# Mutating a helical minibinder against an MmcQ/YjbR family protein

A leucine on one of the target's helices offers a nonpolar foothold among lysines and glutamates. The target is an MmcQ/YjbR family DNA-binding protein from Fructilactobacillus lindneri, and the binder is a 71-residue minibinder that meets it with three helices. All structures and binding effects here are computed, and none has been tested by experiment.

Target sequence: MITKKEVLDYVNDAYDTKPAYIFKKFPDYCVLKHTSNGKWYGIIMNVPEVKLGINGTAENYVIDLKVQKELVGLLQSKKGIFPAYHMNKEHWISVDLDIYENFKELKGLIDESYDLTS

Starting binder: QTLTDSELFELLRGQAHQVRKSDRPLQKAILVRMHAVQSRANGEPFDPDFAARTLKAYDESLAEDAAEANQ

In silico complex, binder last:
């Protein structure tokens, strides 16, 4: 289990990113943007498990990340990685923070999203 | 010497990212290997339909690069 706080601490330390809370209906949703150009490289959301295709009634934290189109299918074969909720499914994935166990691997995915959106 | 399948997948993913603009044929070879590693990690037999979808996505990514370069 990876926490929203751990992700926010990492992106603050690595990229000086401050979370942007721009969704009135979803006050806990936050966007991770480049300070230089405002492009989005991540979105942290709490999402009902049914919307991820998981059997359950709880809400999980997910982070949407941009990935190379050619990797979308391969990444979704990993436990805790799903088709993007909300964002374009051809270039984005959802990583379920309650399921995904390896924070070092998640940092790698965040770094790649940052690079792809530069 | 003995990377787990998960560690090997992540190593290959990093390499595919590094060469994505400079050596697309190498990137493609790495993607094929990543597919095999992930199938083994999941305990699943080789799935040719999944492999074909991966290669189709690669071809579409190449097409997107070409369209961007022509703007």
């Amino acid at each position: 289990m990876i926490t929203k706080k751990e992700v926010l601490d990492y992106v603050n330390d690595a990229y000086d990113t401050k979370p942007a809370y721009i969704f009135k209906k979803f006050p806990d949703y936050c966007v991770l943007k480049h300070t230089s150009n405002g492009k989005w490289y991540g979105i942290i959301m709490n999402v009902p498990e049914v919307k991820l295709g998981i059997n359950g009634t709880a809400e999980n934290y997910v982070i949407d990340l941009k990935v190379q189109k050619e990797l979308v299918g391969l990444l979704q074969s990993k436990k805790g990685i799903f088709p993007a909720y909300h964002m374009n499914k051809e270039h984005w994935i959802s990583v379920d923070l309650d399921i995904y166990e390896n924070f070092k691997e998640l940092k790698g995915l965040i770094d790649e999203s940052y690079d792809l959106t530069s | 010497q003995t990377l787990t399948d998960s560690e090997l997948f992540e190593l290959l993913r990093g390499q595919a990212h590094q060469v994505r603009k400079s050596d697309r044929p190498l990137q493609k070879a790495i993607l094929v290997r990543m597919h095999a590693v992930q199938s083994r990690a999941n305990g699943e037999p080789f799935d040719p339909d999944f492999a074909a979808r991966t290669l189709k996505a690669y071809d579409e990514s190449l097409a997107e690069d070409a369209a961007e370069a022509n703007q």

That leucine is Leu74. Below, residues numbered 68 or higher are the target's, and lower numbers are the binder's. Each variant is made from and compared with the working design, the best so far, and its mutations are kept only where stated.

Variant 1. What happens with alanine in place of Ser61 and valine in place of Glu64? Ser61 hydrogen-bonds to the target's Glu70, while Glu64 forms a salt bridge with Lys69 and a hydrogen bond with His91. Result: The variant is predicted to bind much more weakly. Ala61 rests against Lys69, and Val64 finds no lasting partner. Losing three polar links probably explains this, though the two mutations cannot be separated.

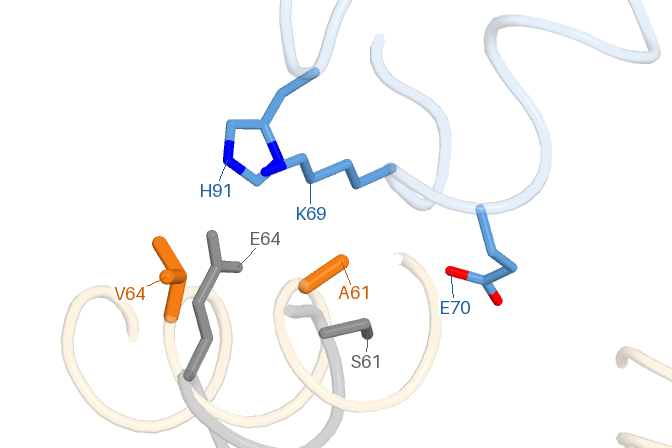
Val64 and Ala61 near Lys69, Glu70 and His91, with old side chains gray, new ones orange and target residues blue. Throughout, dashed lines are the polar contacts of just the one model drawn; the text follows the consensus of the predictions, so the two can differ.

Variant 2. How does the binder fare with aspartate in place of Glu10 and asparagine in place of Thr54? Glu10 pairs with the target's Lys78 but also lies against the like-charged Glu105, and Thr54 touches Leu74. Result: Binding is much less likely, by the model, which finds no reliable arrangement. The shorter acid may miss Lys78, or the polar amide may suit Leu74 poorly.

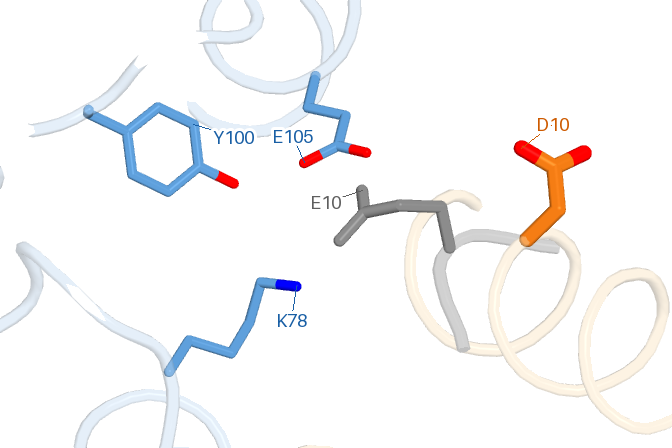
Aspartate in place of Glu10, overlaid on the earlier pose near Lys78, Tyr100 and Glu105.

Variant 3. What follows from alanine in place of Ser6 and leucine in place of Phe9? Ser6 hydrogen-bonds to the target's Glu105, and Phe9 lies across Leu74, Leu75 and Lys78. Result: This is a far poorer predicted binder, with no dependable placement. It gives up both a hydroxyl and a broad ring, and either loss could be responsible.

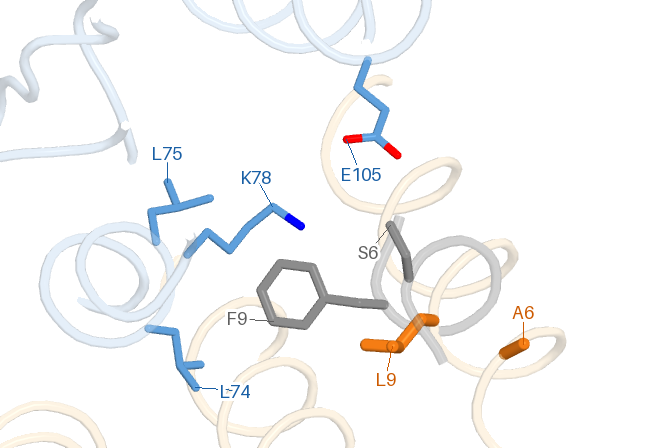
Leu9 and Ala6, overlaid on the earlier pose near Leu74, Leu75, Lys78 and Glu105.

Variant 4. What does tyrosine in place of Phe50 do? The phenylalanine covers the target's Gly73, Leu74 and Ser77. Result: The mutation is predicted to weaken binding greatly, and the docking becomes uncertain. Glycine lets a ring lie close to a helix, so the added hydroxyl may lack room or a partner.

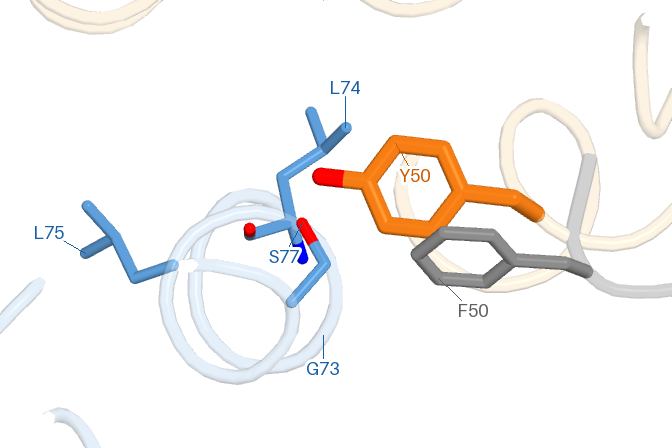
Tyrosine in place of Phe50, overlaid on the earlier pose near Gly73, Leu74, Leu75 and Ser77.

Variant 5. What about phenylalanine in place of His35? This histidine on the second helix touches the target's Leu74. Result: The modelled interaction gets stronger, and this becomes the working design. Phe35 keeps the Leu74 contact. Arg20 gains a hydrogen bond to Gln68 and a salt bridge to Glu70, and Arg13 reaches Leu71, while His17 loses contacts with Glu112 and Asp115. The gain may owe as much to this resettling as to the less polar ring.

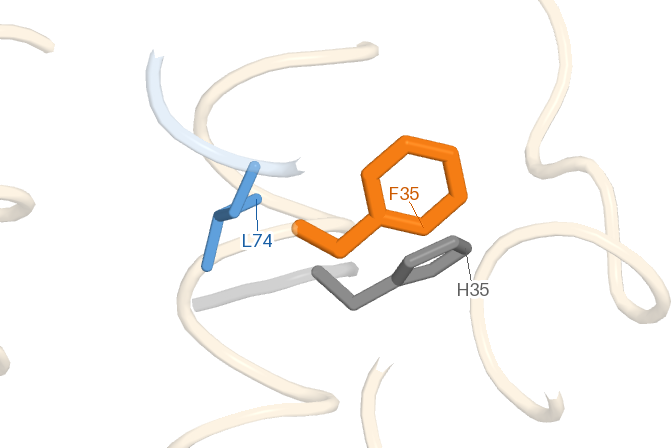
Phenylalanine in place of His35, beside Leu74.

Variant 6. What comes of isoleucine in place of Phe50 and tyrosine in place of Glu64? Phe50 sits on the target's Gly73 and Leu74. Glu64 engages Lys69 and His91, close to the like-charged Glu90. Result: The variant is predicted to bind far more weakly. Neither new side chain holds on to the target, the binder shifts, and Arg20 leaves Gln68 and Glu70. Removing a flat ring and a charge pair together probably loosens the third helix.

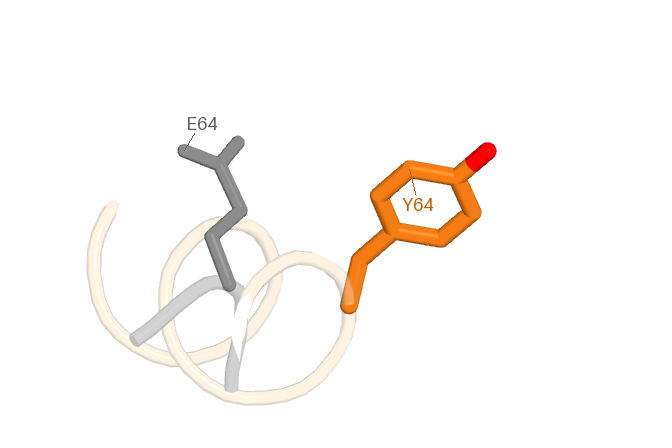
Tyrosine in place of Glu64, with the old binder overlaid on the new pose and no target residue near enough to draw.

Variant 7. How do arginine in place of His17 and histidine in place of Phe35 compare? His17 only grazes the target's Glu112, and Phe35 contacts Leu74. Result: The pair makes a much poorer predicted binder. Arg17 forms salt bridges with Glu112 and Asp115, while His35 just brushes Leu74. The contacts do not explain so large a drop, and new salt bridges evidently guarantee no gain.

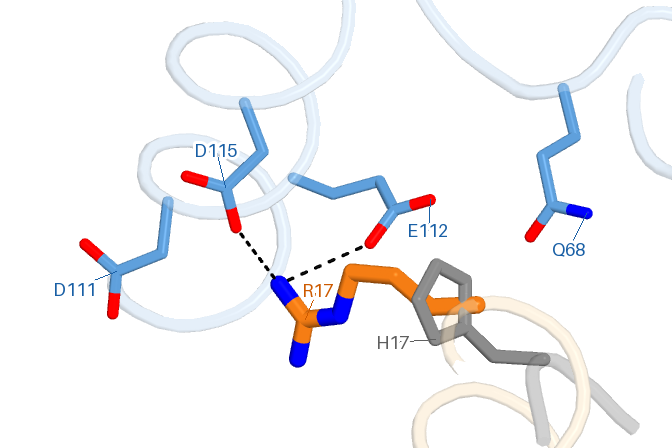
Arginine in place of His17, near Gln68, Asp111, Glu112 and Asp115.

Variant 8. What happens with leucine in place of Phe35 and phenylalanine in place of Tyr58? The old rings rest on the target's Leu74 and Glu70, respectively. Result: The modelled interaction gets much weaker. Phe58 still meets Glu70, but Leu35 hardly reaches Leu74, and Arg20 loses Gln68 and Glu70. That lost polar anchor may matter, whichever mutation causes it.

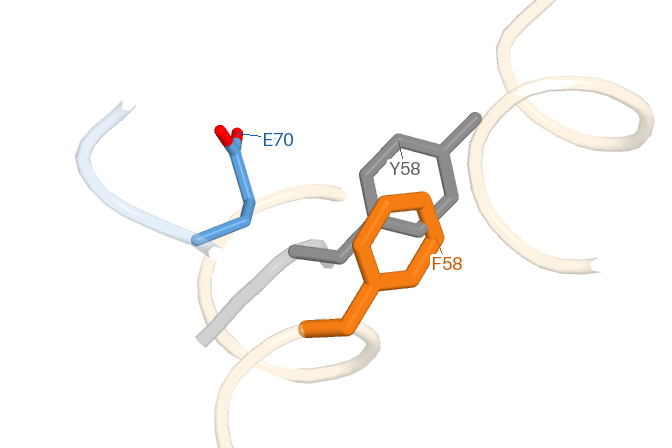
Phenylalanine in place of Tyr58, beside Glu70.

Variant 9. What is the effect of arginine in place of Ser6? The serine hydrogen-bonds to the target's Glu105. Result: The variant is far less likely to bind, by the model, and has no trustworthy pose. Although arginine complements glutamate in charge, it may be too long here or be repelled by the nearby Lys78.

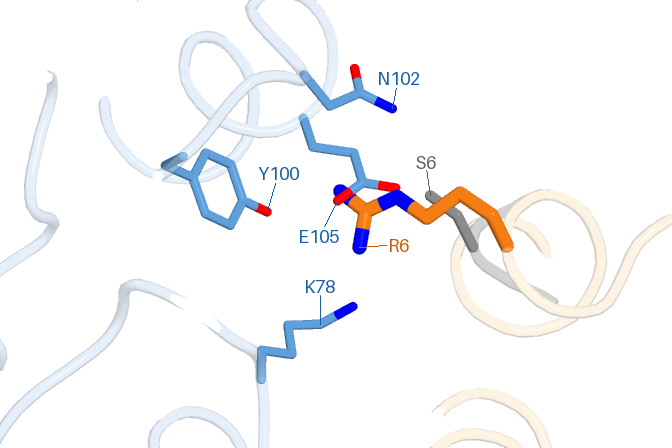
Arginine in place of Ser6, overlaid on the earlier pose near Lys78, Tyr100, Asn102 and Glu105.

Variant 10. How does the design respond to leucine in place of Asn42 and serine in place of Ala57? Asn42 hydrogen-bonds to the backbone of the target's Ser77, and Ala57 nestles against Lys69 and Glu70. Result: The mutations are predicted to weaken binding sharply, leaving the complex ill-defined. Leucine's side chain cannot hydrogen-bond, and serine adds polarity to a close contact, so either could contribute.

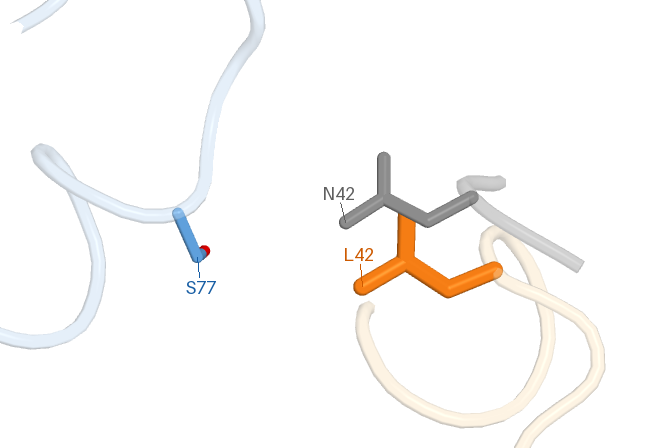
Leucine in place of Asn42, beside Ser77.

Variant 11. What does tryptophan in place of Phe35 do? The phenylalanine lies against the target's Leu74. Result: The variant is predicted to bind much more weakly. It adopts a different pose, with Trp35 hydrogen-bonding to Gln76 and touching Pro83 and Lys89. The double ring is probably too large for the original fit.

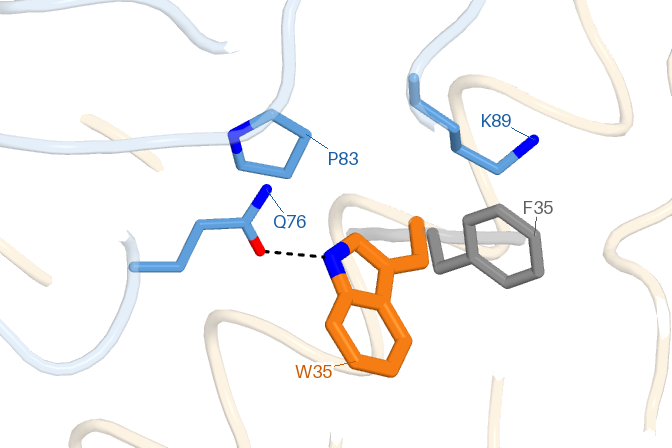
Tryptophan in place of Phe35 near Gln76, Pro83 and Lys89, with the old binder overlaid on the new pose.

Variant 12. What about isoleucine in place of Phe9 and valine in place of Arg20? Phe9 spans the target's Leu74, Leu75 and Lys78, while Arg20 bonds to Gln68 and Glu70. Result: This is a far poorer predicted binder, with no convincing docking. The first helix presumably loses a nonpolar anchor and a polar one, in unknown proportions of harm.

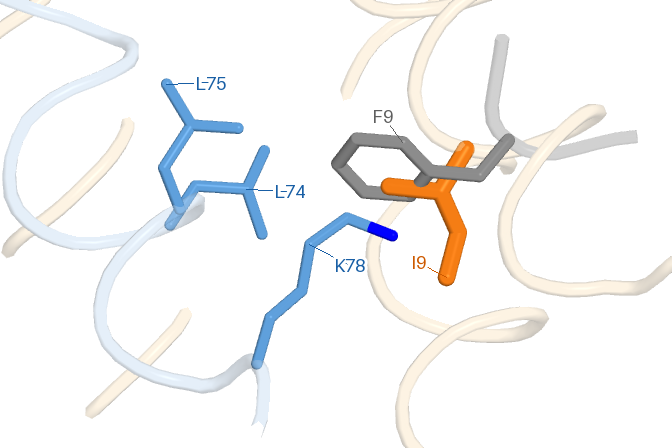
Isoleucine in place of Phe9, overlaid on the earlier pose near Leu74, Leu75 and Lys78.

Variant 13. What follows from asparagine in place of Ser6? The serine's hydroxyl bonds to the target's Glu105. Result: Predicted binding is about the same, so Ser6 stays. Asn6 leans on Glu105 without the hydrogen bond. Given the outcome with arginine, a compact, neutral side chain may matter more than that bond.

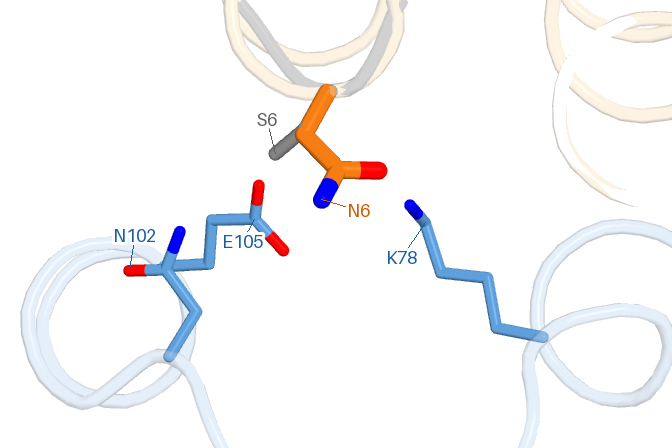
Asparagine in place of Ser6, near Lys78, Asn102 and Glu105.

Variant 14. How does serine in place of Ala57 fare alone? The alanine's methyl group touches the target's Lys69 and Glu70. Result: The modelled interaction gets far weaker. Ser57 keeps no stable contact, the binder shifts, Arg20 leaves Gln68 and Phe9 leaves Lys78. The spot seems to favor a methyl against the carbon stems of the charged residues. This mutation could by itself account for variant 10.

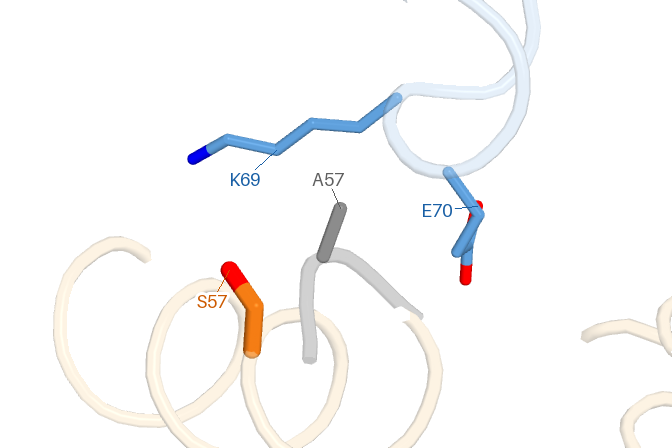
Serine in place of Ala57, near Lys69 and Glu70.

Variant 15. What comes of asparagine in place of Arg20? The arginine hydrogen-bonds to the target's Gln68 and forms a salt bridge with Glu70. Result: The variant is much less likely to bind, by the model, which cannot place it with assurance. Asparagine, like the valine in variant 12, lacks the reach and positive charge that probably serve both partners.

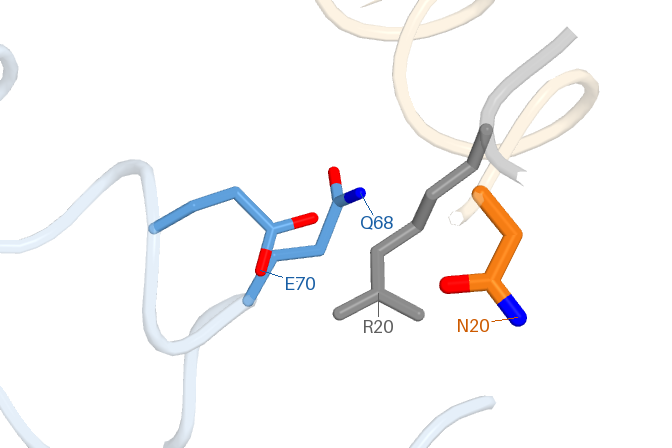
Asparagine in place of Arg20, near Gln68 and Glu70.

Variant 16. What happens with lysine in place of Leu31? The leucine sits against the target's Glu70. Result: The mutation is predicted to weaken binding severely, and no clear pose emerges. Despite the neighboring acid, lysine may bury a charge near Leu71 and Leu74, where a nonpolar side chain fits better.

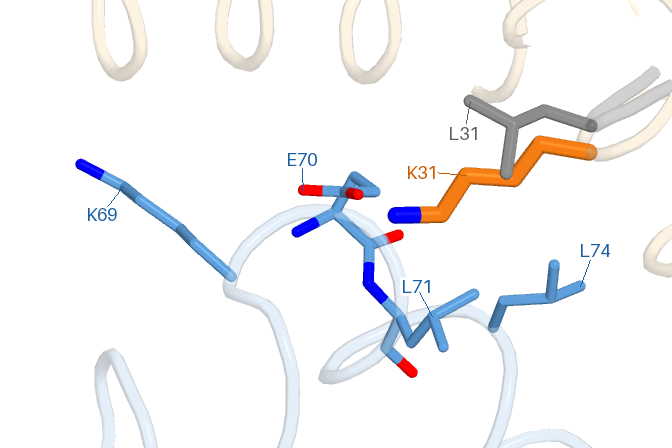
Lysine in place of Leu31, overlaid on the earlier pose near Lys69, Glu70, Leu71 and Leu74.

Variant 17. What is the effect of histidine in place of Asn42? The asparagine bonds to the backbone of the target's Ser77. Result: This is a much poorer predicted binder, and its position is unresolved. Histidine can hydrogen-bond, but its ring may not reproduce the geometry of the smaller amide.

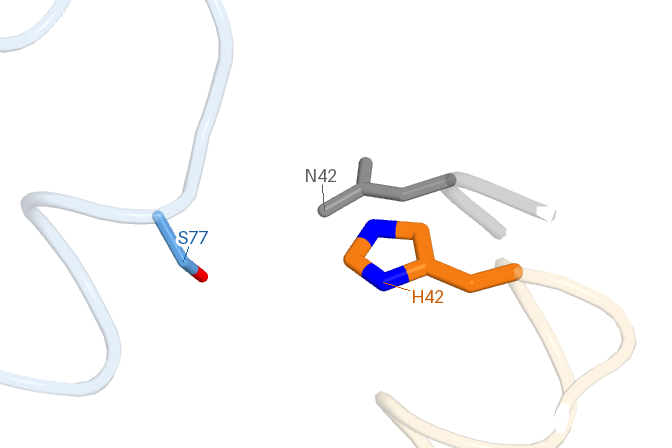
Histidine in place of Asn42, beside Ser77.

Variant 18. How does the binder fare with alanine in place of Gln27 and histidine in place of Phe35? Gln27 skims the target's Glu70, and Phe35 contacts Leu74. Result: The variant is predicted to bind more tightly and becomes the working design. Ala27 has no persistent target contact and His35 only brushes Leu74, but Thr54 now meets Leu74 and Glu60 settles against Lys69. With His35 restored, Ala27 is the sole difference from the start, so it accounts for the gain over that design. Alanine may steady the helix or relieve crowding near Glu70, though the contacts do not settle this.

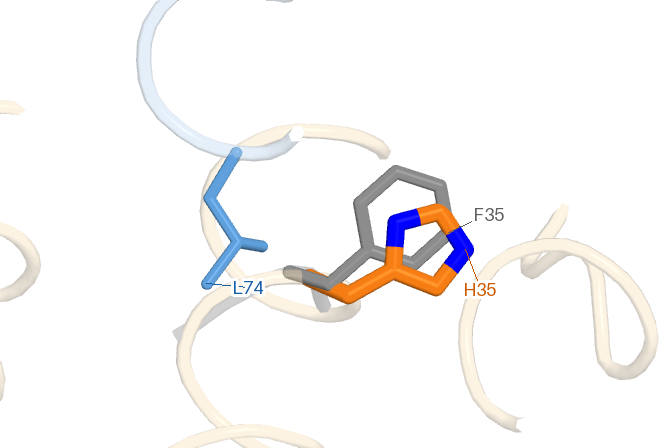
Histidine in place of Phe35, beside Leu74.

Variant 19. What does aspartate in place of Glu60 do? The glutamate lies along the target's Lys69 and forms a salt bridge with it. Result: Predicted binding is essentially unchanged, so Glu60 stays. The shorter Asp60 scarcely reaches Lys69. This bridge may be dispensable because Glu64 pairs with the same lysine.

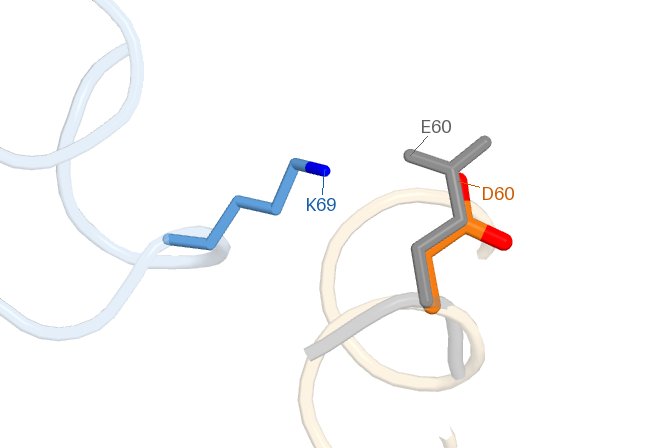
Aspartate in place of Glu60, beside Lys69.

The best design overall is variant 18. It differs from the start only by alanine in place of Gln27, yet it is a far better predicted binder, with a confidently modelled interface.

Final binder: QTLTDSELFELLRGQAHQVRKSDRPLAKAILVRMHAVQSRANGEPFDPDFAARTLKAYDESLAEDAAEANQ

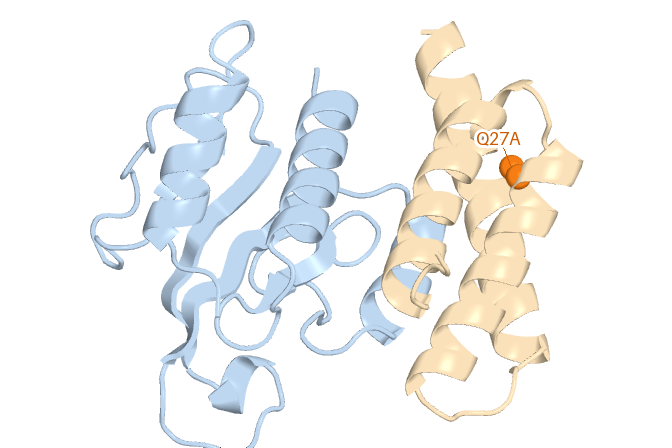
The whole final complex, with the target pale blue, the binder pale orange and the side chain that differs from the start as orange spheres.

The predictions favor close, largely nonpolar cover of the target's helix around Leu74, supplied by the binder's Phe9, Met34, Phe50 and Thr54, with Leu31 and Ala57 against Glu70. Polar links frame this patch: a long, positive Arg20 for Gln68 and Glu70, Asn42 for the Ser77 backbone, Ser61 for Glu70, and an acidic Glu64 for Lys69 and His91. Support for Phe9, Thr54, Ser61 and Glu64 comes only from paired mutations, and Met34 is never varied.

Position 27 is favored as alanine, position 6 accepts serine or asparagine, position 60 takes either acid, and position 35 works with histidine or phenylalanine, depending on context. The predictions argue against adding hydroxyls at 50 or 57, bulk at 6, 35 or 42, or a shorter, neutral side chain at 20. They also discourage adding a positive charge, as at 6 or 31, merely because a target glutamate lies nearby.